# Nanobody replacements against a Nostocales calcium-binding protein

The target was a calcium-binding protein from Nostocales.

Target sequence: MGWYYYLDDRLHFPFQAKWISRKRPEGRDVEVIEMSPEDDCLHDMFVEVRYQEGTVDDIFSARLSEINPIDVNEETAEAVADWHYWVAQGYEF

Starting nanobody, numbered sequentially along the chain: QLQLVESGGGLVQAGGSMRLSCAASRNVRYMLMGWHRQAPGKQRELVAKISSRYTDYADSVKGRFTISRDNTKNTVYLQMNSLKVEDTAVYYCAAFDASDEEQYWGQGTQVTVSS

All structures and binding changes described here were computational predictions, not measurements.

## Trial 1: R29K, S52K and S99D

With R29K, S52K and S99D introduced, the binder's predicted affinity fell below that of the starting design. Binder Arg29 in CDR1 had formed a salt bridge with target Asp40, Ser52 in CDR2 had hydrogen-bonded to target Asp40 and Ser61, and Ser99 in CDR3 to target Arg63. The variant could not be placed reliably on the target, so no single replacement could be blamed.

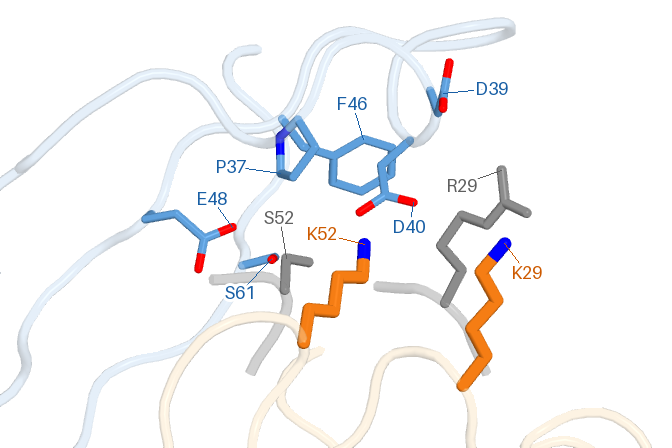
S52K and R29K near target Asp39, Asp40 and Ser61, with old side chains in gray, new ones in orange and target residues in blue. Here and below, any dashes link polar atoms that lie close in one sampled model; the description keeps to bonds found in a majority of the models.

## Trial 2: S51N, Y54F and A98R

Against the starting design, S51N, Y54F and A98R lost on predicted binding. In CDR2, Ser51 had hydrogen-bonded to target Glu48, and Tyr54 to target Glu34. Ala98 in CDR3 had rested against target Trp19 and Phe60. Phenylalanine lacks tyrosine's hydroxyl and arginine is far bulkier than alanine, but without a dependable bound structure these remained only possible causes.

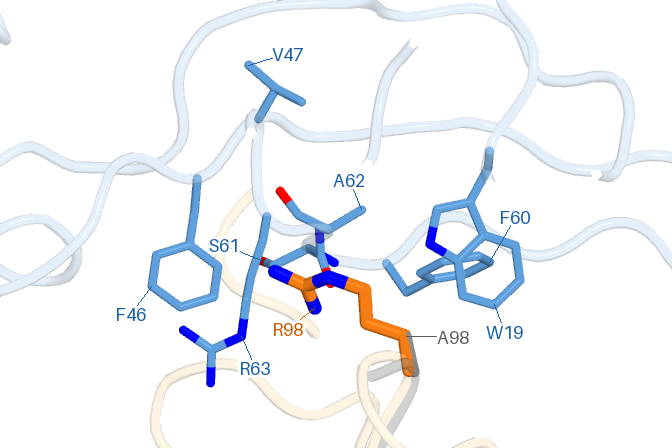
A98R, laid onto the earlier design's pose, near target Trp19, Phe60 and Arg63.

## Trial 3: R53N, Y54S and A98Y

Applied to this binder, R53N, Y54S and A98Y were predicted to be detrimental to binding. Arg53 in CDR2 had formed a salt bridge with target Glu34, while binder Tyr54 had lain against target Glu34, Glu48 and Ile59. The replacements removed that charge and that ring while enlarging binder position 98. The resulting pose was too uncertain to interpret.

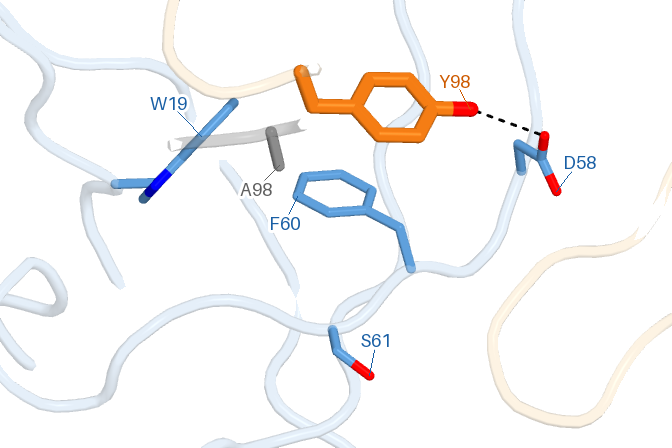
A98Y near target Trp19, Asp58, Phe60 and Ser61.

## Trial 4: S51R

The computed verdict on S51R was reduced binding. Binder Ser51 had hydrogen-bonded to target Glu48, and with arginine there no convincing pose emerged. A positive charge might have been expected to suit an acidic neighbour, so the result suggested a lack of room for a long side chain.

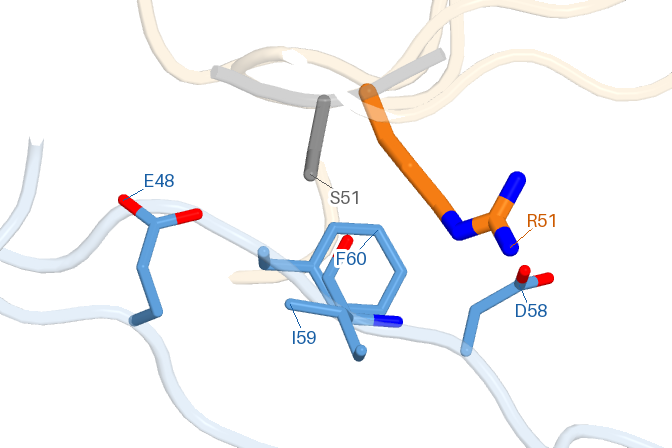
S51R near target Glu48, Asp58, Ile59 and Phe60.

## Trial 5: S52R, Y54F and E101D

The predicted binding outlook for S52R, Y54F and E101D was negative. Binder Ser52 and Tyr54 both gave up hydroxyls that had faced acidic target residues. Glu101 in CDR3 had hydrogen-bonded to target Ser21 and formed a salt bridge with target Arg28, which the shorter aspartate might have struggled to reach. No trustworthy pose was available to check this.

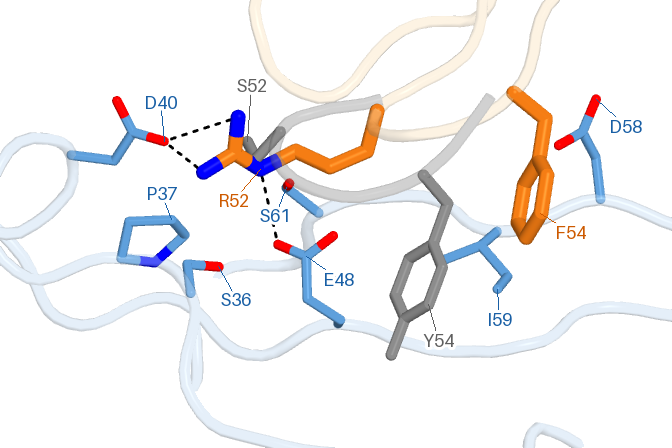
S52R and Y54F near target Pro37, Asp40, Glu48 and Ile59.

## Trial 6: Y54L

With Y54L introduced, predicted affinity held about steady, and the starting design was kept. Binder Leu54 still touched target Ile59 but lacked tyrosine's contacts with target Glu34 and Glu48. The binder shifted, bringing its Arg29 against target Phe46 and its Leu32 against target Phe60, which may have offset the losses.

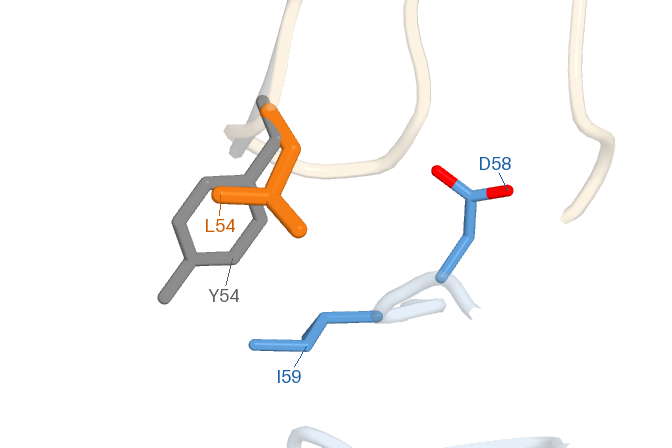
Y54L near target Asp58 and Ile59, with the old binder laid onto the new pose.

## Trial 7: S52Y

Against the starting design, S52Y roughly tied on predicted binding and was not kept. Like serine, binder Tyr52 touched target Pro37 and hydrogen-bonded to target Asp40, and it also lay against target Ser36, Glu48 and Ser61. However, the binder moved, and its Arg53 lost a hydrogen bond to the backbone of target Met35. The ring apparently cost about as much as it added.

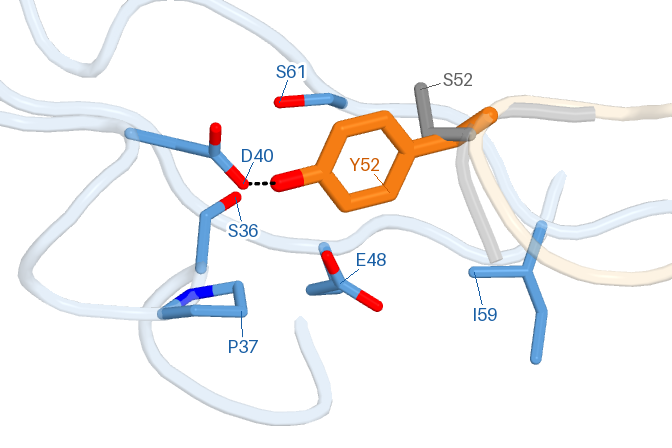
S52Y near target Ser36, Pro37, Asp40 and Glu48, with the old binder laid onto the new pose.

## Trial 8: R29L, S51A and D100Q

Applied together, R29L, S51A and D100Q were predicted to be about neutral for binding, so the starting design stayed. Binder Leu29 traded the salt bridge with target Asp40 for packing against target Phe46 and Ser61. Binder Ala51 lost the hydrogen bond to target Glu48, and Gln100 in CDR3 lost the salt bridge with target Arg22. In a shifted pose, binder Ser52 and Arg53 made new polar contacts with target Glu48, possibly compensating.

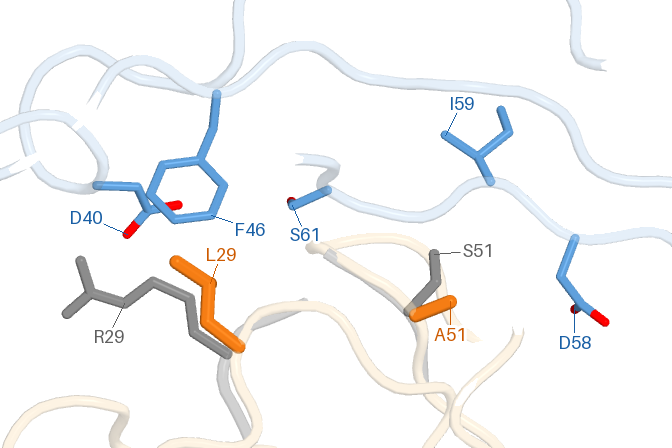
R29L and S51A near target Asp40, Phe46, Asp58 and Ile59, with the old binder laid onto the new pose.

## Trial 9: Y30V

The computed verdict on Y30V was greatly improved binding, and the variant became the best design so far. Tyr30 in CDR1 had touched only target Phe46, whereas valine nestled against both Phe46 and Asp40 of the target. That modest change in contacts did not fully explain so large a gain. Tyrosine may simply have been too bulky to sit comfortably there.

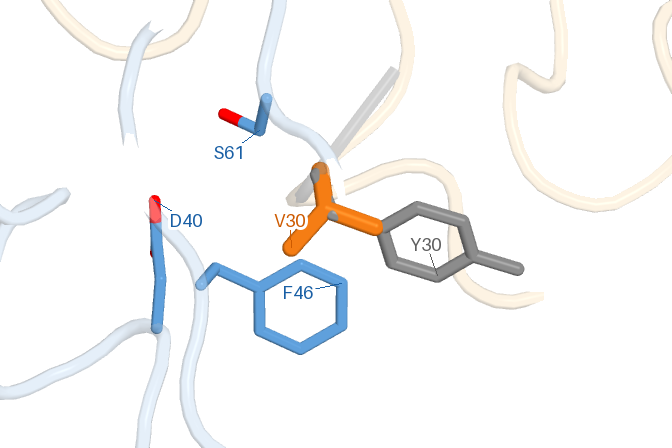
Y30V near target Asp40, Phe46 and Ser61.

## Trial 10: L32M

For L32M, the predicted binding outlook was negative relative to the Y30V design. Methionine at this CDR1 position leaned on target Asp58 just as leucine had, offering the carboxylate no hydrogen-bond donor. Binder Arg53 also lost its packing against target Glu48, but the contacts otherwise did little to explain the decline.

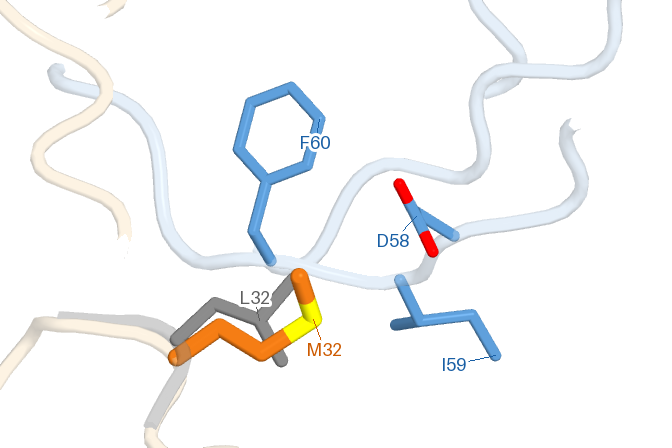
L32M near target Asp58, Ile59 and Phe60.

## Trial 11: L32Q

With L32Q introduced, predicted affinity rose, and the replacement was carried forward with Y30V. Where leucine had merely touched target Asp58, binder Gln32 hydrogen-bonded to it and to the backbone of target Ile59. An amide can both donate and accept hydrogen bonds, which probably suited this strand better than nonpolar leucine or methionine.

Elsewhere, the backbones of binder Ala98 and Ser99 gained hydrogen bonds to target Trp19 and Arg22, respectively, while binder Lys49 lost one to the backbone of target Asp57.

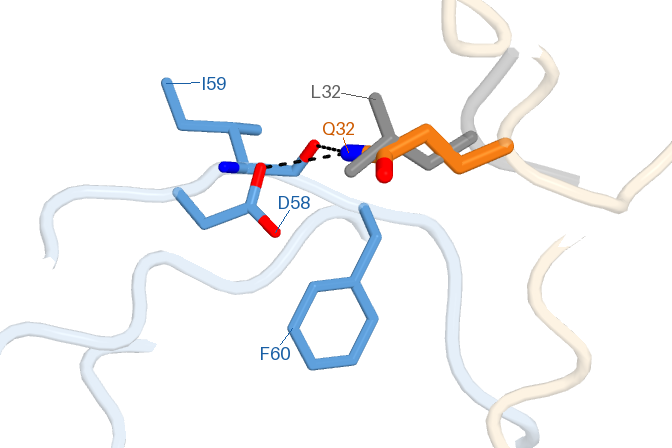
L32Q near target Asp58, Ile59 and Phe60.

## Trial 12: A98G

Against the best design so far, A98G lost heavily on predicted binding. Binder Ala98 had been tucked against target Trp19, Phe60 and Ala62. Glycine gave up that packing and made only a backbone hydrogen bond, now to target Arg24, while binder Phe96 lost contact with target Trp19. The methyl group probably both filled a small hydrophobic space and restrained CDR3, which glycine would leave more flexible.

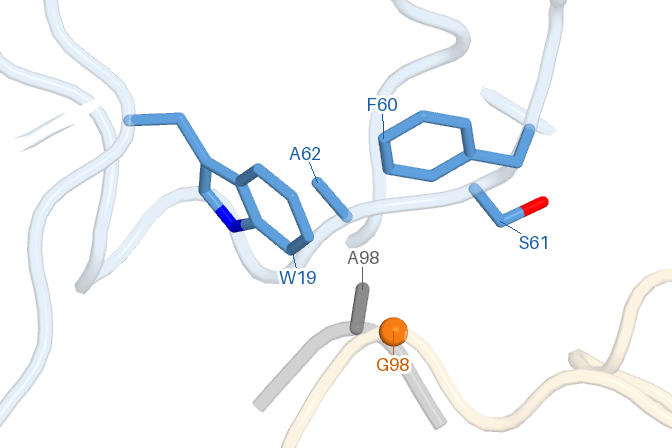
A98G near target Trp19, Phe60 and Ala62.

## Trial 13: V30Y, S99E and E101D

Applied to the best design so far, V30Y, S99E and E101D were predicted to be strongly detrimental to binding. Binder Tyr30 lacked valine's contact with target Asp40. Binder Glu99 formed a salt bridge with target Arg63, but lost serine's hydrogen bonds to target Arg22 and Glu66 and approached the like-charged target Asp44. The shorter binder Asp101 no longer reached target Trp19, Ser21 or Arg28. Undoing Y30V probably contributed, though the three effects could not be separated.

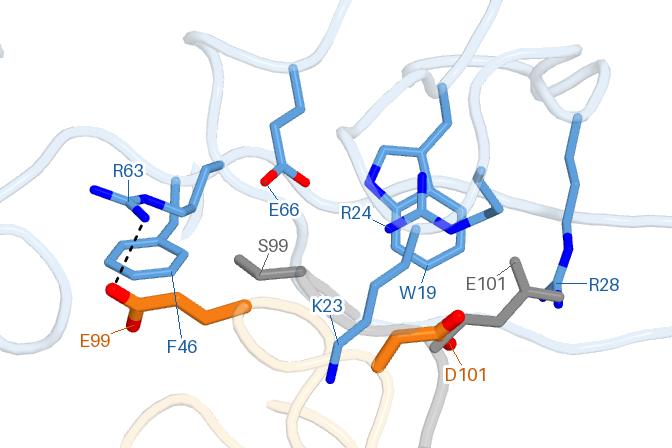
E101D and S99E near target Trp19, Lys23, Arg24, Arg28 and Arg63.

## Trial 14: R29K, Y54K and A98M

The computed verdict on R29K, Y54K and A98M was reduced binding. Binder Lys29 formed salt bridges with target Asp40 and Glu48, and binder Met98 extended to target Arg28 and Tyr51, while binder Lys54 lost the hydrogen bond to target Glu34. The binder settled differently, and its Gln32 no longer bonded to target Asp58 or Ile59. The new contacts apparently did not repay those displaced.

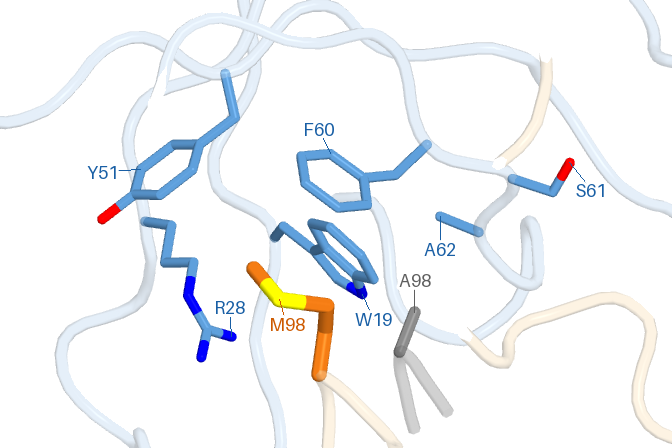
A98M near target Trp19, Arg28, Tyr51 and Phe60.

## Trial 15: R29N, S52F and Y54F

The predicted binding outlook for R29N, S52F and Y54F was strongly negative. Binder Asn29 only grazed target Asp40, without arginine's salt bridge. Both phenylalanines lay against target Glu34 and Glu48, but neither kept its predecessor's hydrogen bonds, and binder Arg53 lost contacts with target Met35 and Pro37. Removing several polar partners at once probably left this acidic surface poorly satisfied.

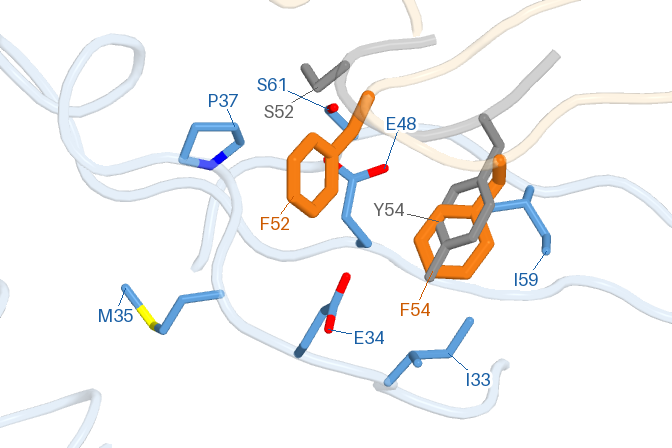
Y54F and S52F near target Glu34, Pro37, Glu48 and Ile59.

## Trial 16: S51K, R53L and D100S

With S51K, R53L and D100S introduced, predicted affinity fell sharply. Binder Arg53 and Asp100 had formed salt bridges with target Glu34 and Arg22, respectively, which their uncharged successors could not make. Binder Ser51 had only brushed target Glu48, Ile59 and Phe60, and lysine, like arginine earlier, may have been too long there. No reliable pose emerged, so the cause stayed open.

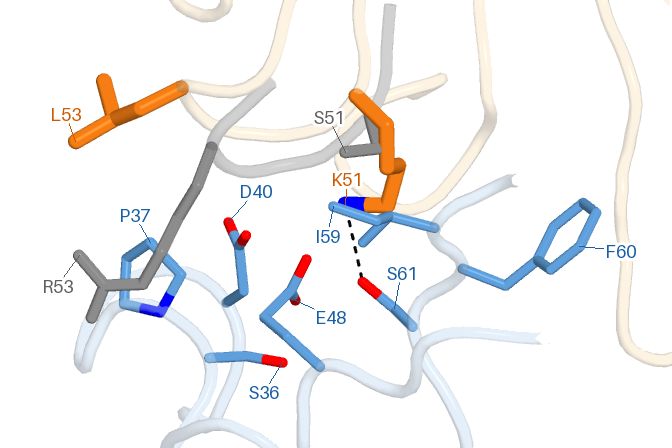
S51K and R53L near target Pro37, Glu48, Ile59 and Phe60.

## Trial 17: V30H, F96W and D100T

Against the best design so far, V30H, F96W and D100T won on predicted binding, and all three were kept. Binder His30 touched target Phe46 but not Asp40, suggesting that valine's extra contact was dispensable. Trp96 in CDR3 lay against target Trp19 and Phe60, as phenylalanine had, and binder Thr100 gave up the salt bridge with target Arg22. Binder Ser52 gained a hydrogen bond to target Glu48 and lost one to target Asp40.

The larger indole may have covered the aromatic patch better, but the contacts did not clearly explain the gain, and no replacement could take sole credit.

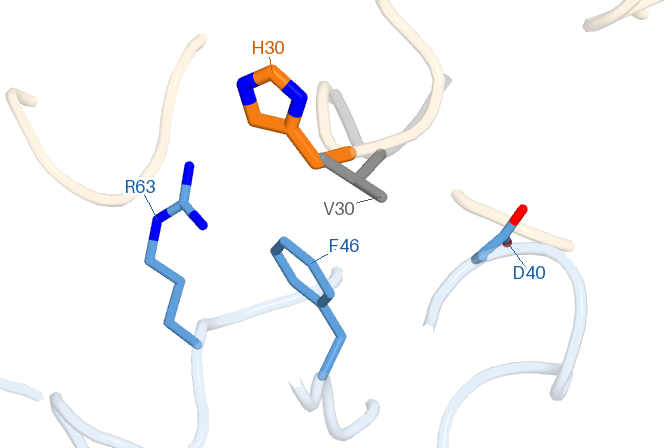
V30H near target Asp40, Phe46 and Arg63.

## The best design overall

The best design carried Y30H, L32Q, F96W and D100T relative to the start. It was predicted to bind far better than the starting nanobody, and its interface was modelled with confidence.

Final sequence: QLQLVESGGGLVQAGGSMRLSCAASRNVRHMQMGWHRQAPGKQRELVAKISSRYTDYADSVKGRFTISRDNTKNTVYLQMNSLKVEDTAVYYCAAWDASTEEQYWGQGTQVTVSS

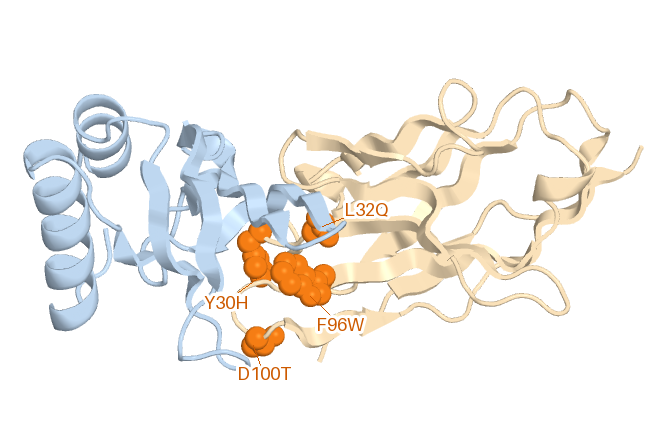
The whole final complex, with the target in pale blue, the binder in pale orange and the side chains that differ from the start as orange spheres.

## What this target wants from a binder

The clearest preferences came from single replacements. The predictions favored something smaller than tyrosine at binder position 30, beside target Phe46: valine on its own, or histidine in combination. At binder position 32 they favored glutamine, hydrogen-bonding to target Asp58 and the Ile59 backbone. Target Trp19 and Phe60 were best served by a compact alanine at binder position 98, accompanied by an aromatic ring at 96.

The favored designs also matched charges. Binder Arg29, Lys49 and Arg53 faced target Asp40, Asp58 and Glu34, respectively, and binder Glu101 reached target Arg28. Binder Ser51, Ser52, Tyr54 and Ser99 added hydrogen bonds. There was some latitude, since S52Y and Y54L were each tolerated and the best design needed no charge at binder position 100.

The predictions argued against tyrosine at binder position 30, methionine at 32, long basic side chains at 51 and glycine at 98. Less certainly, because the evidence came from combined replacements, they disfavored enlarging binder Ala98, shortening binder Glu101 or stripping several polar groups from CDR2 at once.